Shaping a minibinder against a UspA domain

A phenylalanine on a helix lies beside a stretch of strand in our target, a UspA domain-containing protein from the Closterium peracerosum-strigosum-littorale complex. Every structure and binding effect here is computed; none is measured.

Target: MAEEAVVKKRKVMVALDGSDFSRQAFDFAVAKIFRPEKDLVVLFNVRAASGDAGAENPILEEYKKLAEEKGLEHVTIEEKGDPREAIISTVEKESVDLLVIGSHGKGMTKRLLLGSVSDYCAHHSSCPVLIHRPQPKKA

Starting binder, 94 residues: SEEKKILWDFFEDLEKEIKKVFKKYGKPSELSLKKKEEIVKEAIEEFFEKHPEYKKMAKKYGISFKVENNKLKARIPFDENGIQAIMIFPGLLQ

Backbone model:
Amino acid sequence: MAEEAVVKKRKVMVALDGSDFSRQAFDFAVAKIFRPEKDLVVLFNVRAASGDAGAENPILEEYKKLAEEKGLEHVTIEEKGDPREAIISTVEKESVDLLVIGSHGKGMTKRLLLGSVSDYCAHHSSCPVLIHRPQPKKA
Amino acid sequence: SEEKKILWDFFEDLEKEIKKVFKKYGKPSELSLKKKEEIVKEAIEEFFEKHPEYKKMAKKYGISFKVENNKLKARIPFDENGIQAIMIFPGLLQ
Repeated sequence: MAEEAVVKKRKVMVALDGSDFSRQAFDFAVAKIFRPEKDLVVLFNVRAASGDAGAENPILEEYKKLAEEKGLEHVTIEEKGDPREAIISTVEKESVDLLVIGSHGKGMTKRLLLGSVSDYCAHHSSCPVLIHRPQPKKA
Repeated sequence: SEEKKILWDFFEDLEKEIKKVFKKYGKPSELSLKKKEEIVKEAIEEFFEKHPEYKKMAKKYGISFKVENNKLKARIPFDENGIQAIMIFPGLLQ
């Protein structure tokens, strides 16, 4: 096999939904999880089926810029449909090594301990899952 | 700050070590939950003996381990920035 690819990149997928919850999970991963020399960051978004075909994904464009600024090798993946199923199937299809997800999603209140998407991933993911719980905004 | 060891490196190496230890005892699906918990505890203790830097990291972040719903979970209650997270290892005990 190729000796030049001695260290196979670890695929670390981050599920993104445009919320502050997923941003905080991404920022945690930048600080404590990603290793630029070892990782391929998979920036993942599940989009509402009503989106225009070929239209830009503003969420993924924002995170692509952030990853570039941090020197992170990355790819973007956009799927449509139910986020729970889309995340789990993509983990399997792309052979993701670590799934990073916020405990809450867009439109959720902090009263809940977990959202339905993160809870589903905790039960069904084929790879390890890191669930990041948001901290109070007051420093 | 730049560190040579990072949380994912720790968890990745731990997962690999626990998988190795379970191969010695047979398939996890054929073991009682109590036996799996004993094996996990021993594996983590041996892992920290082999990797003092990871033991130091676990103490720094207050990382604890629990078997719950037939899955290994690591809880990170706070780090230096007050962040809370849970790492879940599916299939490791299945």

That phenylalanine is the target's Phe28. The binder's third strand pairs with the target's Val129, Ile131 and Arg133, while its first helix faces the target's Arg10, Ile33 and Leu98. Mutated residues are always the binder's, and their contact partners the target's. Each variant is built on the best design so far, the reference, and compared with it.

Problem. Lys4 has no steady partner; strand residue Gln84 hydrogen-bonds to Arg133. Hypothetically, would K4M/Q84E make binding worse or better?

Solution. Far worse, as predicted. Met4 reaches Lys32 and Glu84 forms a salt bridge with Arg133, but the binder's Leu7 loses its backbone bond to Lys32, which may outweigh both.

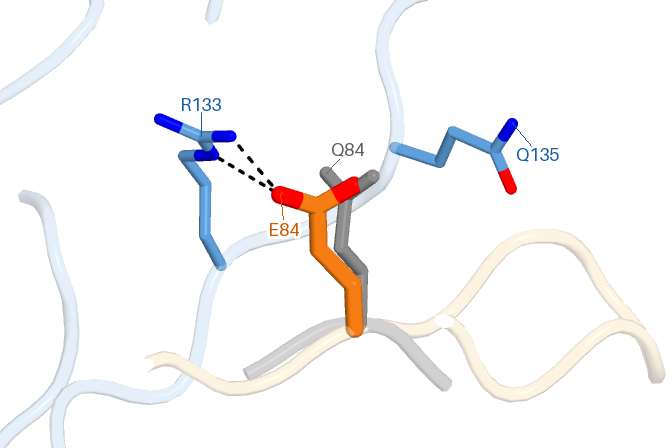
Q84E beside target Arg133 and Gln135, with the old side chain gray, the new orange and target residues blue. Only one of the repeated predictions is pictured each time, with dashes for its possible hydrogen bonds; some don't hold up in repeat predictions, and the text doesn't count them.

Problem. Helix residue Trp8 touches Arg10, Ile33 and Leu98; Ile83 touches Phe28 and His132; Gln84 bonds to Arg133. Weaker or stronger: the binder with W8F/I83V/Q84P?

Solution. Much weaker, in the model. Phe8 trades Arg10 for Val12, Val83 leaves both partners, and Pro84 keeps only its backbone bond. Proline, lacking an amide hydrogen, plausibly suits this strand poorly.

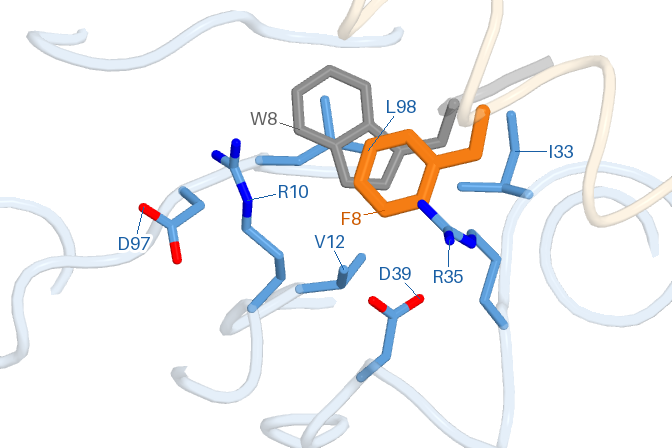
W8F with target Arg10, Val12, Ile33 and Leu98.

Problem. Loop residue Ile6 contacts Lys32, Ile33 and Arg35; strand residue Phe89 covers Pro128. Will the target be bound less tightly after I6L/F89A?

Solution. Yes, far less tightly, by prediction. Leu6 retains only Arg35 and Ala89 merely grazes Pro128, so lost nonpolar contact is a likely cause.

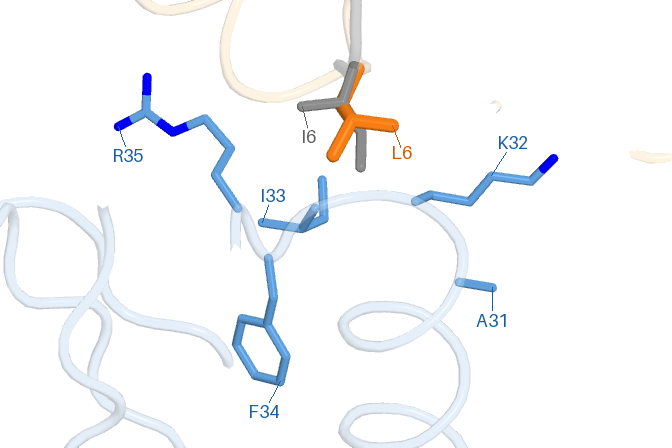
I6L with target Lys32, Ile33 and Arg35.

Problem. Trp8 again starts against Arg10, Ile33 and Leu98, and Gln84 against Arg133. Would W8F/Q84P worsen or improve binding?

Solution. Predicted binding is far worse. Phe8 shifts toward Val12, Arg35 and Asp39, leaving Arg10 and Ile33; Pro84 keeps its backbone bond. Sparing the binder's Ile83 brings no rescue, but either mutation could be responsible.

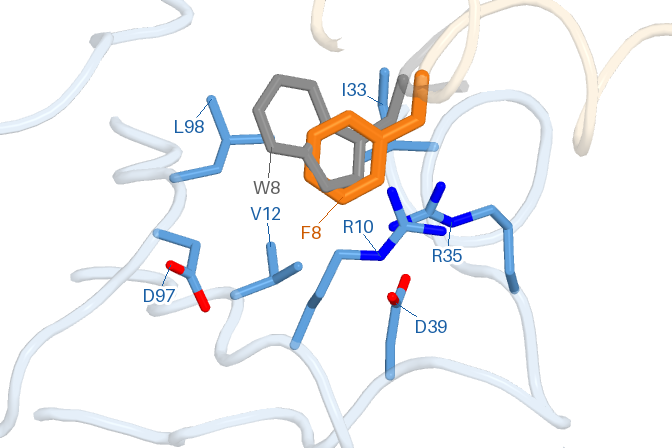
W8F with target Val12, Arg35, Asp39 and Leu98.

Problem. On the first helix, Asp9 forms salt bridges with Arg10 and Arg35, and Glu12 with Arg10. Weaker or stronger with D9Y/E12K?

Solution. Much weaker, as computed. Tyr9 only brushes Arg35 and Lys12 has no steady partner. Removing both acids and adding positive charge probably suits these arginines badly.

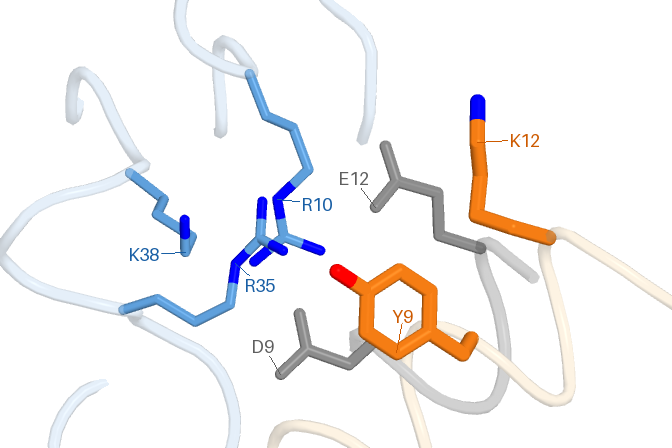
D9Y/E12K near target Arg10 and Arg35.

Problem. Glu12 pairs with Arg10, Lys71 skims Ala122 and His123, and Ile88 rests on Ala122 while bonding to Val129. Will binding be less tight after E12L/K71Q/I88K?

Solution. Yes, less tight in the model. Leu12 touches Arg10 without a salt bridge, and Gln71 bonds to Ala122's backbone. Lys88 keeps the strand pairing but leaves Ala122, a spot that may prefer a nonpolar neighbour.

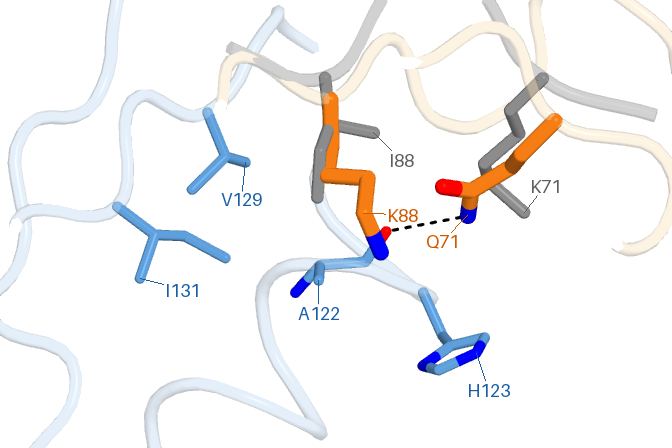
I88K and K71Q with target Ala122, His123 and Val129.

Problem. Trp8 sits among Arg10, Ile33 and Leu98, with Glu12 bridging to Arg10. Hypothetically, would W8F/E12Q make binding worse or better?

Solution. Better, by prediction, and this becomes the reference. Phe8 keeps those partners and adds Val12 and Asp97, while Gln12 hydrogen-bonds to Arg10. The smaller ring may seat better, though credit is shared. The earlier Phe8 variants both carried Pro84, which now looks the likelier burden.

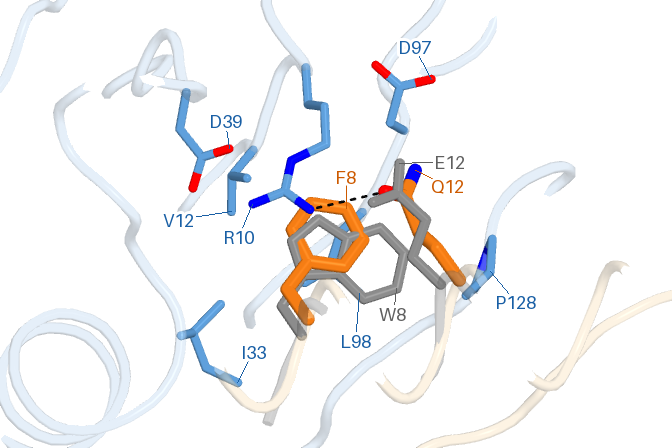
W8F/E12Q with target Arg10, Val12, Ile33, Asp97 and Leu98.

Problem. Leu7 touches Lys32 and Ile33, Asn81 grazes Pro136, and Gln84 now meets Phe28 as well as Arg133's backbone. Weaker or stronger with L7D/N81W/Q84F?

Solution. Predicted to be far weaker. Asp7 swaps its partners for a salt bridge with Arg35, Trp81 finds nothing steady, and Phe84 loses Phe28. The bridge seemingly cannot repay the lost packing.

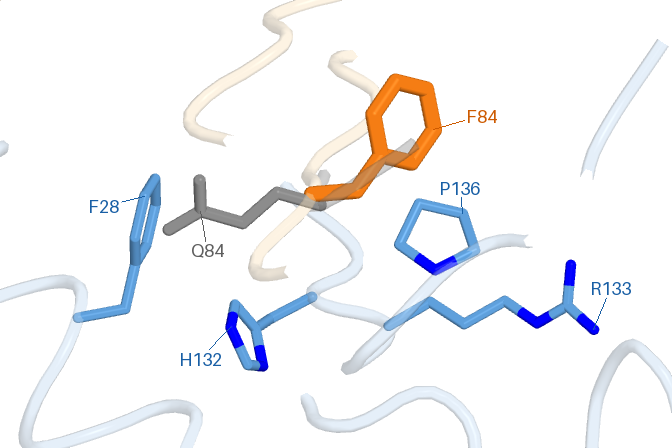
Q84F with target Phe28, His132 and Arg133.

Problem. Lys4 makes a backbone hydrogen bond to Arg35, Glu15 skims Pro128, and Lys71 skims Ala122 and His123. Will the target be held less tightly after K4L/E15D/K71S?

Solution. Yes, the model says. Leu4 moves to Lys32, and the shorter Asp15 and Ser71 lose touch. The binder's Leu7 and Tyr61 also leave Lys32, perhaps the greater cost.

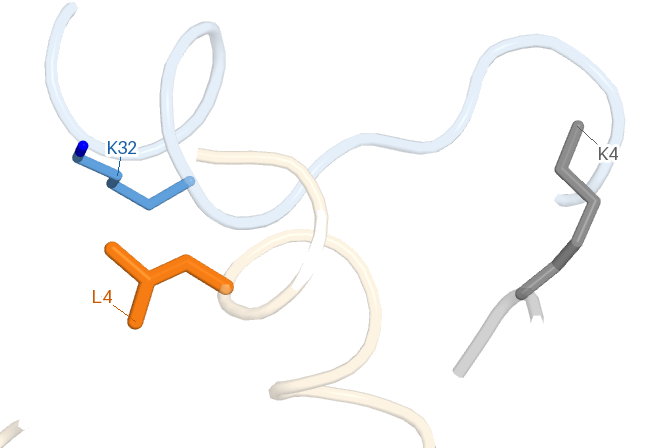
K4L near target Lys32, with the old binder laid onto the new pose.

Problem. Phe78, on the second strand, touches Gln135; Gln84 meets Phe28 and Arg133. Would F78E/Q84P worsen or improve binding?

Solution. Worsen it, as computed. Glu78 reaches Phe28 and hydrogen-bonds to His132 and Gln135, but Pro84 loses the backbone bond to Arg133. Disturbed strand pairing may explain the decline.

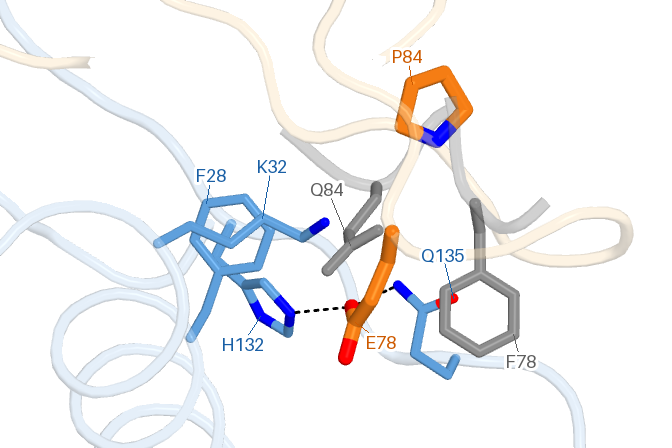
F78E/Q84P with target Phe28, His132 and Gln135.

Problem. Lys4 bonds to Arg35, Ile6 touches Ile33 and Arg35, and Asn81 grazes Pro136. Weaker or stronger with K4R/I6W/N81Y?

Solution. Neither: predicted binding is about equal, and the reference stays. Arg4 sits near the like-charged Arg35, Trp6 loses steady contact, and Tyr81 brushes Lys138. The binder's Lys5 gains Ala31 and Lys32, but the contacts don't clearly explain the tie.

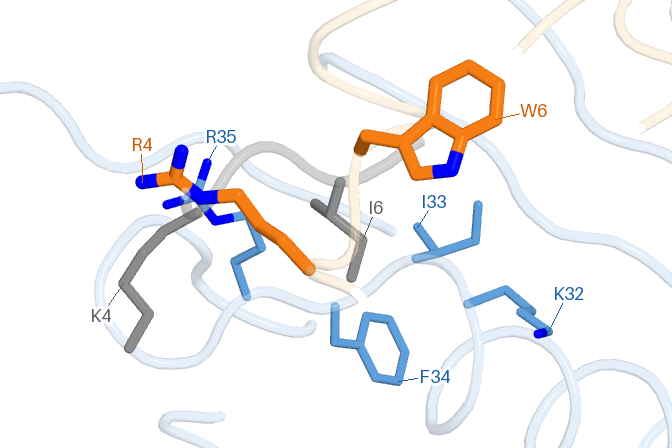
I6W and K4R with target Lys32, Ile33 and Arg35.

Problem. Glu15 skims Pro128, and Ile86 pairs its backbone with Ile131. Will binding be less tight after E15R/I86S?

Solution. Yes, much less tight by prediction. Arg15 gains Pro128 and a bond to Ser126's backbone, and Ser86 keeps the pairing. Serine favors strands less than isoleucine does, a possible cause that the contacts cannot confirm.

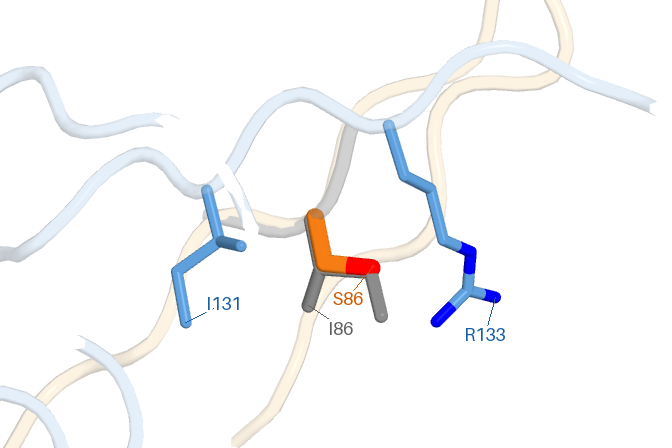
I86S with target Ile131 and Arg133.

Problem. Lys4 bonds to Arg35, and Ile83 now only grazes Arg133. Hypothetically, would K4R/I83R make binding worse or better?

Solution. Worse, in the model. Arg83 reaches His132 and Gln135, but Arg4 loses its bond and the binder's Phe78 leaves Gln135. Arginine at 83 may be unwelcome so near the target's Arg133.

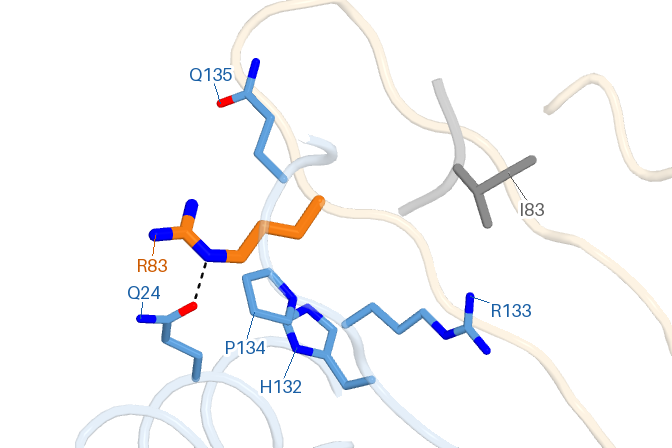
I83R with target His132, Arg133 and Gln135, the old binder laid onto the new pose.

Problem. Phe78 touches Gln135, Gln84 meets Phe28 and Arg133, and Ile88 meets Ala122 and Val129. Weaker or stronger with F78D/Q84T/I88K?

Solution. Far weaker, as predicted. Asp78 and Thr84 keep their partners, while Lys88 again abandons Ala122 and the binder's Pro90 leaves Pro128. Suspicion falls on Lys88, without proof.

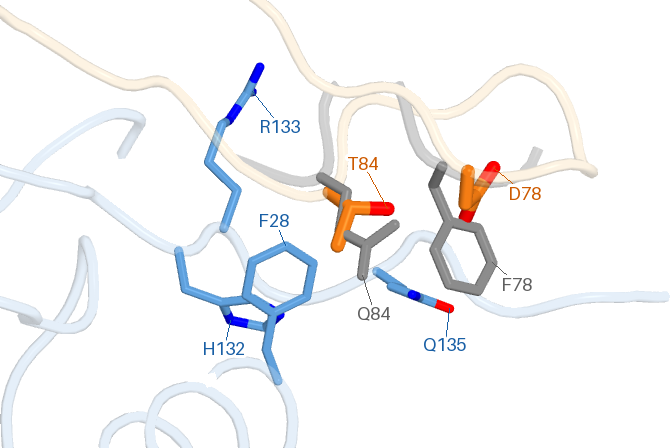
Q84T and F78D with target Phe28, Arg133 and Gln135.

Problem. Ile6 touches Ile33 and Arg35, Gln84 meets Phe28 and Arg133, and loop residue Gly91 has no steady partner. Will the target be bound less tightly after I6T/Q84K/G91K?

Solution. No, more tightly by prediction, giving a new reference. Thr6 stays against Ile33 and hydrogen-bonds to its backbone, Lys84 adds Gln135 to its partners, and Lys91 reaches Ser126. Threonine's hydroxyl and the lysines' reach could each contribute.

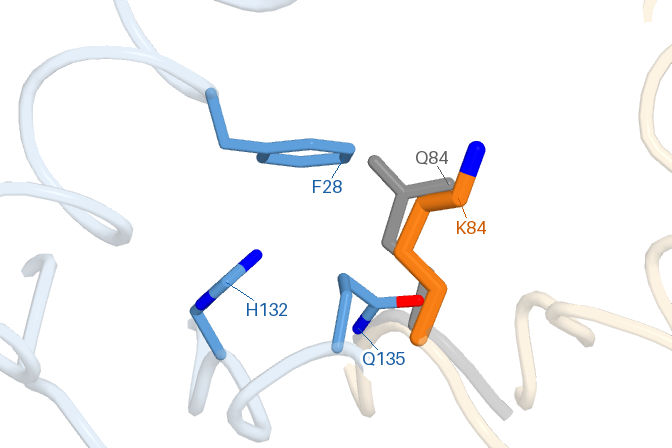
Q84K with target Phe28, His132 and Gln135.

Problem. Phe8 contacts Arg10, Val12, Ile33, Asp97 and Leu98; Lys73 has no steady partner; Lys84 meets Phe28, Gln135 and Arg133. Would F8W/K73I/K84P worsen or improve binding?

Solution. Predicted binding is worse. Trp8 loses Val12, Ile73 stays unengaged, and Pro84 loses Phe28 though its backbone bond survives. Either loss could matter.

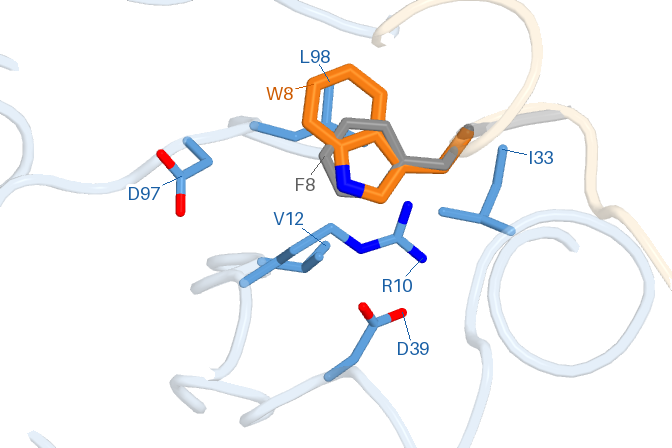
F8W with target Arg10, Val12, Ile33 and Leu98.

The best design carries I6T/W8F/E12Q/Q84K/G91K. Its modelled interface is confident, and it is predicted to bind far better than the start.

Final binder: SEEKKTLFDFFQDLEKEIKKVFKKYGKPSELSLKKKEEIVKEAIEEFFEKHPEYKKMAKKYGISFKVENNKLKARIPFDENGIKAIMIFPKLLQ

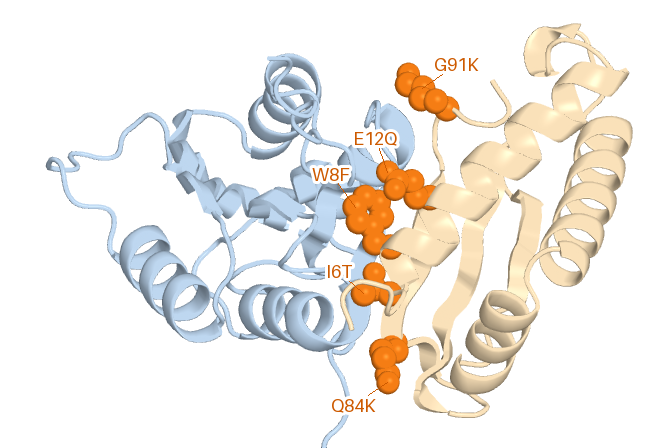
The final complex, target pale blue and binder pale orange, with side chains changed from the start as orange spheres.

What does this target want? The predictions favor a strand whose positions 84, 86 and 88 pair with the target's Arg133, Ile131 and Val129. They favor lysine at 84 against Phe28, isoleucine at 86 and 88, methionine at 87 against Leu98 and Leu130, and phenylalanine at 89 over Pro128, with lysine at 91 reaching Ser126.

Around the first helix, they favor threonine at 6 bonding to the target's Ile33, leucine at 7 against Lys32, phenylalanine at 8 in the patch around Val12 and Leu98, an acid at 9 for Arg10 and Arg35, and glutamine at 12 for Arg10. They disfavor proline at 84, lysine at 88, and new polar bonds bought at the expense of packing. Since mutations always come in groups here, each preference remains an inference.